# Reading a minibinder's interface with a LytTR family regulator

The surface this binder covers is built from strands and loops rich in isoleucine, valine, leucine and phenylalanine, with a run of aspartates along one side. It belongs to a LytTR family transcriptional regulator from Paenibacillus, and the sequence shown may be a single domain of that protein.

Target sequence: MDIIGVKMHGRQDDDTDFVLFNLEKDVNFIEPWQVTENSGKTLAFHTTCGSYIAIHIMRDADKAYKPYGFESYDRSTLVNKSKVKSTEPTKTGTVVHFSDGNRVHVRKKFKK

The 63-residue minibinder meets this surface mainly through its first strand and second helix.

Starting design: SKYDFEALAPYIEGIYIDKDDPNIYYLVVRIGGVERELRIDVKEQPDFESFLKRFMRERLFGR

In silico complex, binder last:
Amino acid sequence: MDIIGVKMHGRQDDDTDFVLFNLEKDVNFIEPWQVTENSGKTLAFHTTCGSYIAIHIMRDADKAYKPYGFESYDRSTLVNKSKVKSTEPTKTGTVVHFSDGNRVHVRKKFKK
Amino acid sequence: SKYDFEALAPYIEGIYIDKDDPNIYYLVVRIGGVERELRIDVKEQPDFESFLKRFMRERLFGR
Repeated sequence: MDIIGVKMHGRQDDDTDFVLFNLEKDVNFIEPWQVTENSGKTLAFHTTCGSYIAIHIMRDADKAYKPYGFESYDRSTLVNKSKVKSTEPTKTGTVVHFSDGNRVHVRKKFKK
Repeated sequence: SKYDFEALAPYIEGIYIDKDDPNIYYLVVRIGGVERELRIDVKEQPDFESFLKRFMRERLFGR
């Protein structure tokens, strides 16, 4: 699934701010995002190459993205299981380590 | 028939691209609790791309 998003960081205020990325190939994890009180709730898509904001709501995303290998690791985080290298327990949850060296901390506790 | 994208803007909750044709967009629209998916061919809707860029900036970063 290809998605059009806007760079979360490093915007130039021109057409280069818009990025086309692939959901299942590029994205490590997804979380809810809202920039201002006037903006609707959106999703941040965290990839190896950068983070992008796109129009979708979390409620629909967990159902829509499950066929693409995404699983909800807590109320705020959808993780692409095909990108997970390892998990590391913490006092408050788990650090998920992705194959590209990126990581995210989630509230879900895994066995052992 | 031509869509009024500015009238639809408050109700757009998702945007994605067709897996096979990069000219095809899907807008997820929710009105009165009812979700619809609108298929947009950018070749048939010449104003869509400029609307999309303006809409995304306003929705994602506010006014």

All structures here are models, and every effect on binding is a computed estimate that no experiment has tested. Each variant is made from the current lead and compared with it, beginning with the starting design. Swaps always refer to the binder.

## 1. R59K

Does binding survive R59K, in the second helix, intact?

Result: Yes, it is predicted to stay intact. Lysine rests against target Ile55 as arginine does, and binder Met56 now reaches that residue too. Both side chains offer a long carbon stem, which may be what matters here. The starting design remains the current lead.

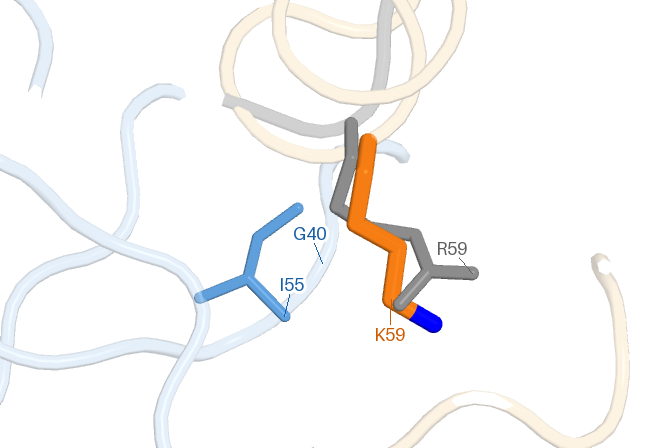
R59K beside target Gly40 and Ile55, with the old side chain gray, the new one orange and target residues blue. Here and below, any dashes link polar atoms that lie close in one sampled model; the description keeps to bonds found in a majority of the models.

## 2. I15M/R57S

Does I15M/R57S sacrifice binding strength?

Result: Yes, predicted strength drops, and the pair is set aside. In the current lead, strand residue Ile15 makes a backbone hydrogen bond with target Ile55. Helix residue Arg57 forms salt bridges with target Asp13 and Asp17, bonds to the Asp14 backbone and leans on Phe18. Serine is probably too short to do the same, but the variant cannot be placed reliably, and neither swap can be blamed alone.

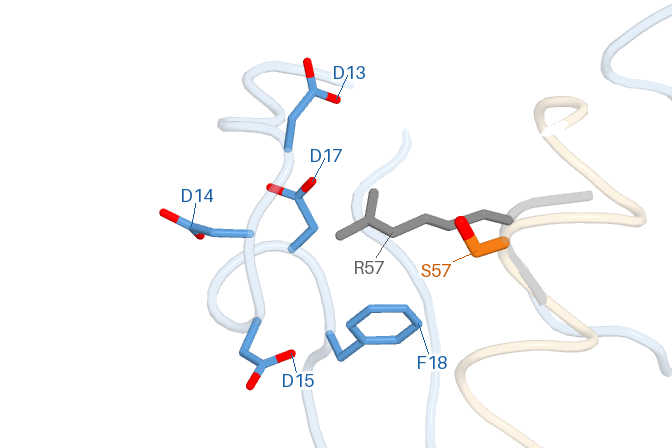
R57S with target Asp13, Asp14, Asp15, Asp17 and Phe18.

## 3. Y25W

Would Y25W, in the second strand, count as an affinity-maturing change?

Result: No, computed affinity stays flat. Tyrosine only grazes target Ile4, whereas the larger tryptophan settles against Ile4 and Leu20. Meanwhile, binder Arg57 loses its packing with target Asp13. Added contact need not bring a net gain, and Tyr25 stays.

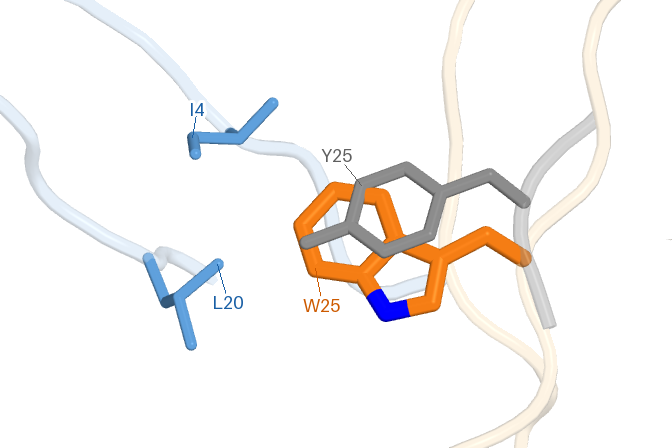
Y25W with target Ile4 and Leu20.

## 4. K53L

Is binding preserved, improved or reduced following K53L, in the second helix?

Result: Reduced, the prediction says. Binder Lys53 lies against target Phe18 and forms a salt bridge with target Asp15. Leucine is nonpolar and cannot pair with an aspartate, a plausible cause of the loss, although the variant has no dependable bound structure to confirm it. Lys53 is retained.

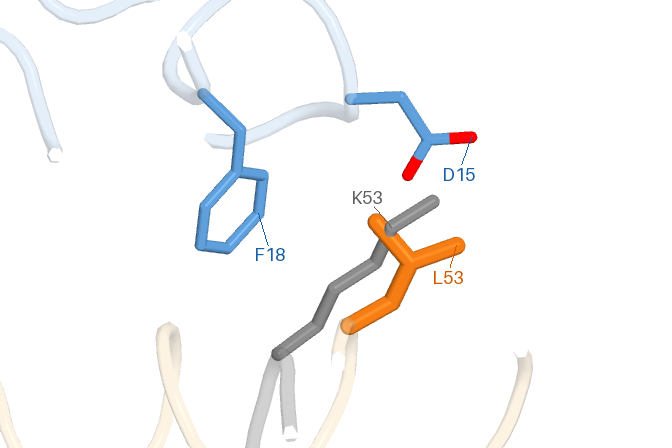
K53L with target Asp15 and Phe18.

## 5. I15T

Does binding come through I15T, in the first strand, intact?

Result: Yes, modelled binding is about the same. Isoleucine's packing and backbone hydrogen bond with target Ile55 give way to faint contact between threonine and target Ile3, Ile4 and Ile55. The contacts do not explain why this costs so little. The current lead is unchanged.

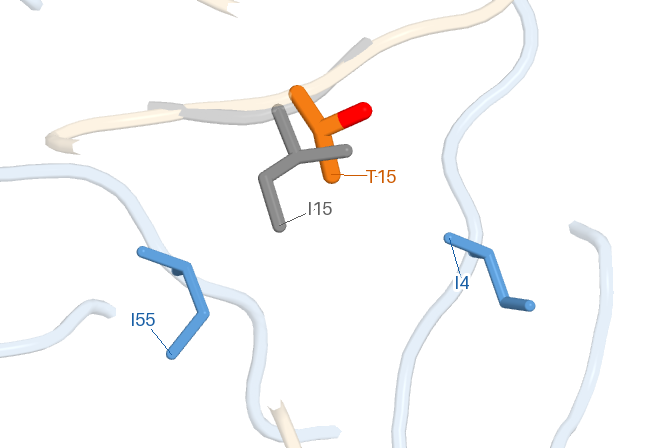
I15T with target Ile4 and Ile55.

## 6. I17L/R30M

Does I17L/R30M give up binding strength?

Result: No, strength is expected to hold. In the first strand, Leu17 keeps the backbone hydrogen bond to target Asp2 and the contact with Leu20, while adding Ile3 and Ile4. In the second, Met30 removes a positive charge near the target's Arg59 but finds no lasting partner. Both swaps look chemically sensible, yet together they bring no clear gain and are not kept.

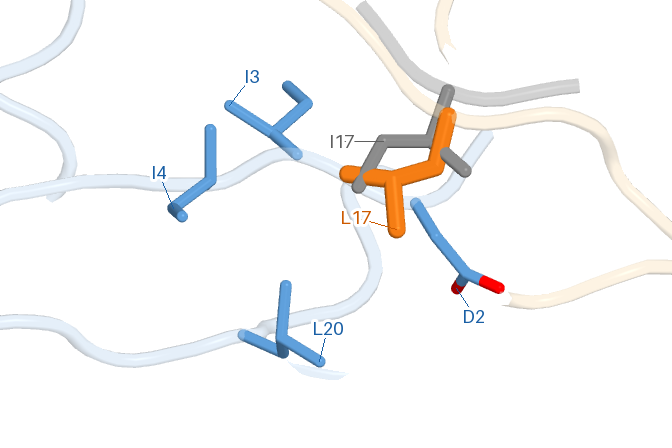
I17L with target Asp2, Ile3, Ile4 and Leu20.

## 7. Y16K

Would Y16K, in the first strand, mature affinity?

Result: No, predicted affinity is level. The tyrosine lies against target Met1, while lysine merely brushes target Ile57, and binder Ile15 loses its backbone bond to target Ile55. This stretch of strand seems to tolerate some loosening. Tyr16 stays.

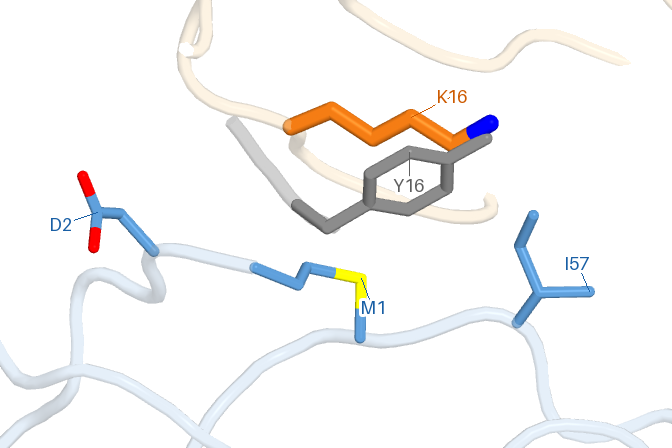
Y16K with target Met1, Asp2 and Ile57.

## 8. E13Q

Does E13Q leave binding preserved, improved or reduced?

Result: Preserved, in the model. Glu13, in the binder's first strand, skims target Ile55, His56, Ile57 and Arg59. Neutral glutamine gains a backbone hydrogen bond with target Ile57, and binder Met56 picks up target Ile55. These additions make no clear difference, so the swap is left behind.

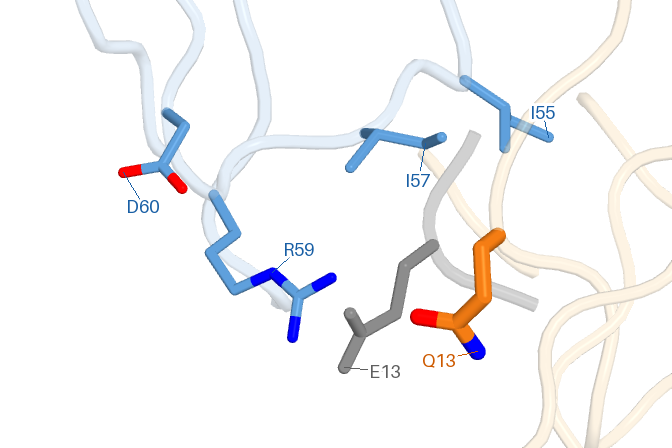
E13Q with target Ile55, Ile57, Arg59 and Asp60.

## 9. G14M

Does binding survive G14M, in the first strand, intact?

Result: Yes, and it is predicted to improve. Glycine has no side chain and hardly meets target Ile55 and His56. Methionine reaches out to target Met1 and His56, probably filling space that glycine leaves empty. Binder Arg59 also gains a backbone hydrogen bond with target Gly40. This variant becomes the current lead.

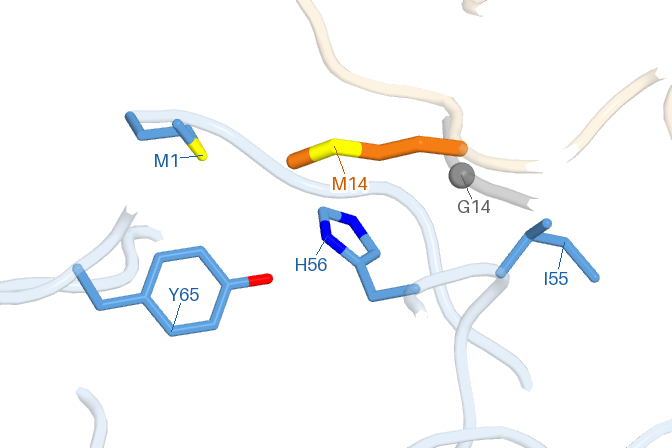
G14M with target Met1, Ile55, His56 and Tyr65.

## 10. K53E

Does K53E sacrifice binding strength?

Result: Yes, computed strength falls sharply. The swap puts a negative charge where binder Lys53 pairs with target Asp15, and no trustworthy bound arrangement emerges. Together with K53L, this suggests that the salt bridge matters and that repulsion adds a further penalty. The current lead keeps its lysine.

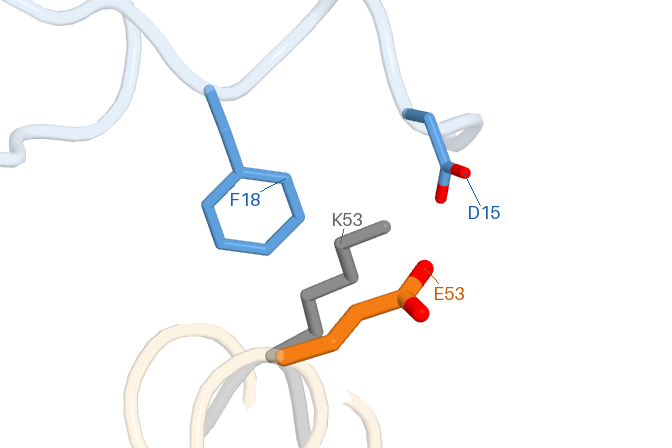
K53E laid onto the earlier design's pose, with target Asp15 and Phe18.

## 11. F61L

Would F61L, in the second helix, be considered affinity-maturing?

Result: Yes, predicted affinity rises by a large margin. Phenylalanine contacts target Val6, Arg11, Val35 and Ile53. Leucine keeps only Val6 and Arg11 in this model, and binder Arg57 stops packing against target Asp13. A smaller, more adaptable nonpolar side chain may let the helix sit more comfortably, but the contacts alone do not account for the gain. Leu61 joins Met14 in the current lead.

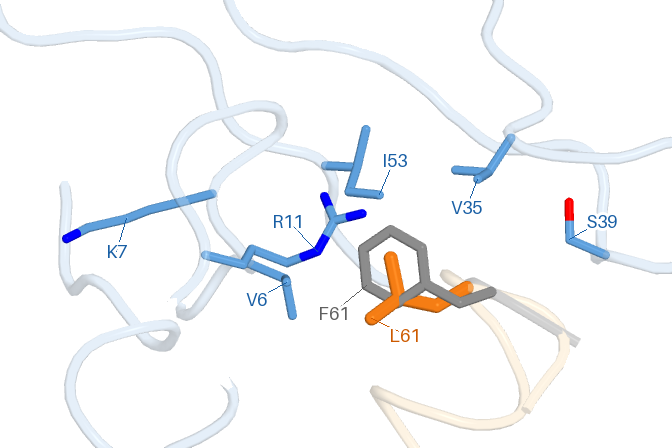
F61L with target Val6, Lys7, Arg11, Val35, Ser39 and Ile53.

## 12. I17R

Is binding preserved, improved or reduced after I17R?

Result: Greatly reduced, by prediction. Arginine retains the backbone bond to target Asp2 and the contact with Leu20, but no longer packs against Asp2. Although a nearby aspartate might seem inviting, no salt bridge appears. The likely cost is a bulky, charged group beside the target's nonpolar Leu20. The swap is dropped.

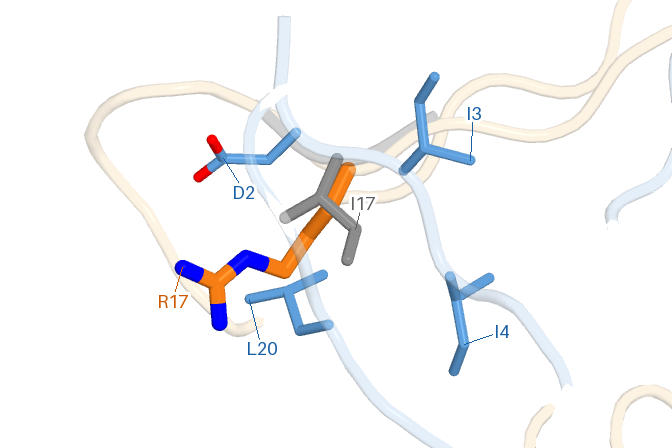
I17R with target Asp2, Ile3, Ile4 and Leu20.

## 13. I17H

Does binding remain intact with I17H?

Result: No, it is expected to weaken. Histidine meets target Asp2 and Leu20 just as isoleucine does, backbone bond included, so the contacts reveal no cause. Read alongside I17R, the outcome suggests that this strand position prefers an aliphatic side chain to a polar one. The current lead stands.

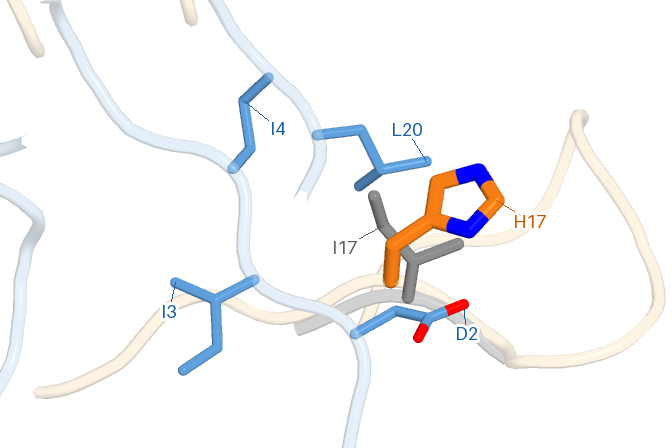
I17H with target Asp2, Ile3, Ile4 and Leu20.

## 14. I12M

Does I12M, in the loop before the first strand, cost binding strength?

Result: Yes, modelled strength declines. Both side chains make only glancing contact with target Ile55. Elsewhere, like charges draw together: binder Glu35 nears target Asp60, and binder Arg63 nears target Arg11. The harm may therefore be indirect, through a shift in how the binder sits. Ile12 stays.

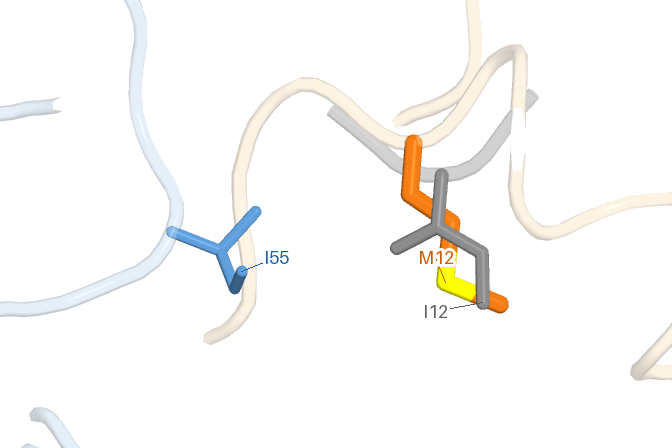
I12M with target Ile55.

## 15. R59V

Would R59V qualify as an affinity-maturing swap?

Result: No, it severely erodes predicted affinity. Valine still touches target Ile55, but the backbone bond to target Gly40 disappears, and binder Tyr16 loses target Met1. Since lysine is tolerated here in the starting design, the position may need length, positive charge or a helix-friendly shape, none of which the short, beta-branched valine offers. The binder keeps Arg59.

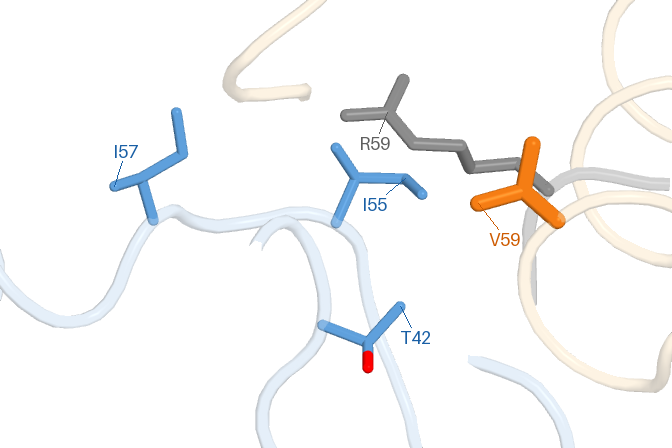
R59V with target Thr42, Ile55 and Ile57.

## 16. I12M/Y16A

Is binding preserved, improved or reduced following I12M/Y16A?

Result: Heavily reduced, according to the model. Binder Met12 stays at the fringe of target Ile55, and Ala16 still meets target Met1. However, binder Ile17 loses its packing with target Asp2, as does binder Leu60 with target Val6. I12M alone costs less, so trimming tyrosine to a methyl group probably adds damage, at least in this pairing. The tolerance of Y16K argues against a strict need for the ring. Neither swap is kept.

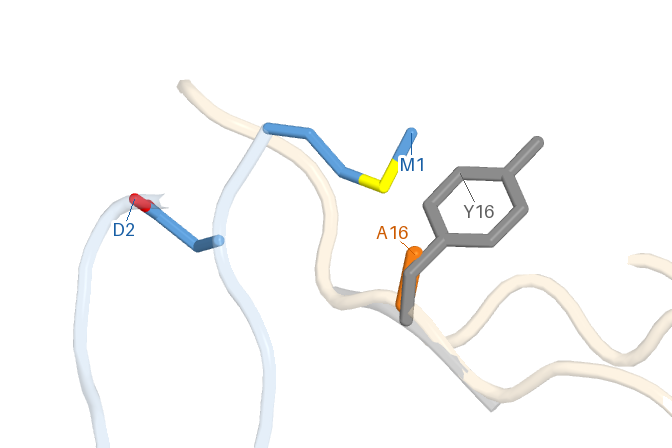
Y16A with target Met1 and Asp2.

## 17. I17V/K19T

Does binding survive I17V/K19T intact?

Result: Yes, and computed binding improves. Binder Val17 preserves the backbone bond to target Asp2 and the packing with Asp2 and Leu20. In the following loop, Thr19 sits as lightly on target Asp2 as lysine does. Valine suits a strand and remains aliphatic, but the unchanged contacts do not explain the gain, and neither swap can take sole credit. Both enter the current lead.

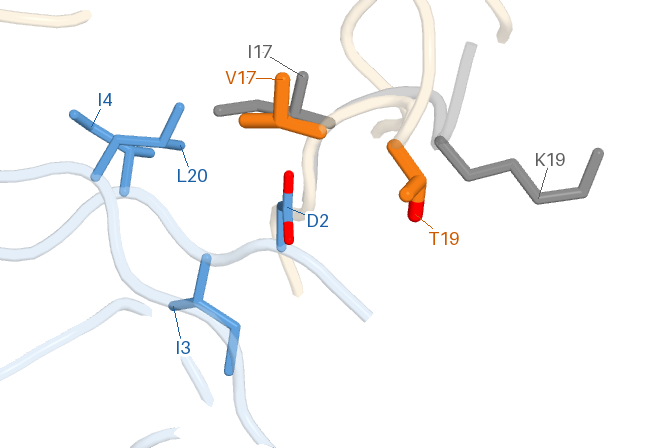
I17V/K19T with target Asp2, Ile3, Ile4 and Leu20.

## 18. F55L/L61E

Does F55L/L61E, in the second helix, sacrifice binding strength?

Result: Yes, a great deal of predicted strength is lost. Binder Leu55 keeps phenylalanine's contact with target Ile55. Leu61 of the current lead nestles against target Val6, Arg11 and Val35, whereas glutamate holds on to none of them. Binder Arg59 loses its bond to target Gly40, and binder Leu60 leaves target Thr42 and Ala54.

New contacts from binder Pro10, Leu52 and Arg57 to target Lys41, Ile4 and Asp13, respectively, do not compensate. A charge on a largely nonpolar patch is a plausible cause, though the swaps are not tested separately. Both are discarded.

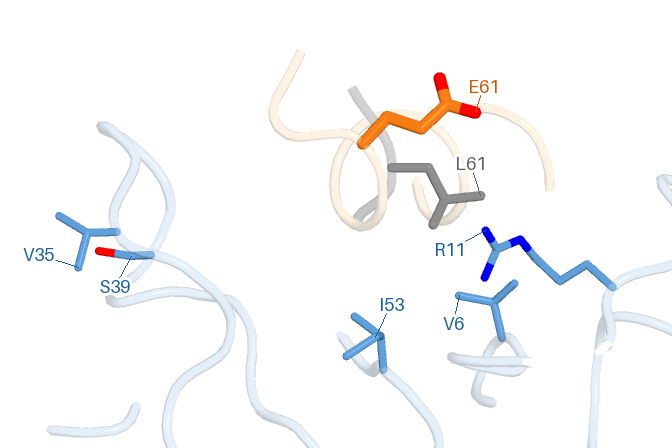
L61E with target Val6, Arg11, Val35, Ser39 and Ile53.

## What this target wants from a binder

The best design overall carries G14M/I17V/K19T/F61L. It is predicted to bind far better than the starting design, and its interface is modelled with confidence.

Final design: SKYDFEALAPYIEMIYVDTDDPNIYYLVVRIGGVERELRIDVKEQPDFESFLKRFMRERLLGR

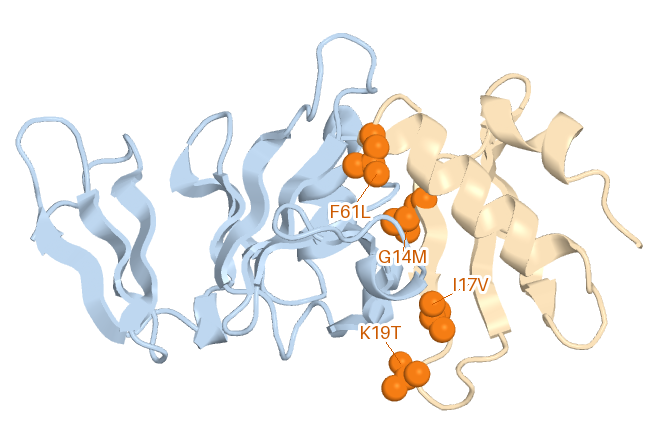
The final complex, with the target pale blue, the binder pale orange and side chains that differ from the start as orange spheres.

Along the binder's second helix, the predictions favor a nonpolar face. Phe55, Met56 and Leu60 together cover the target around Ile4, Val6, Phe18, Ile53 and Ile55, although Met56 and Leu60 are never varied. At binder position 61, leucine is much preferred to phenylalanine. Long, basic side chains complete the helix: Lys53 pairs with target Asp15, Arg57 bonds to the backbone of target Asp14, and arginine or lysine at 59 rests on target Ile55.

Along the first strand, the favored design makes backbone hydrogen bonds from positions 15 and 17 to target Ile55 and Asp2, respectively, though the former appears dispensable. The predictions prefer methionine to glycine at 14 and an aliphatic residue at 17, with the best outcome from Val17 accompanied by Thr19.

In the binder, they argue against leucine or glutamate at 53, arginine or histidine at 17, valine at 59 and methionine at 12. Serine at 57, alanine at 16 and glutamate at 61 also look unfavorable, though that evidence comes only from paired swaps.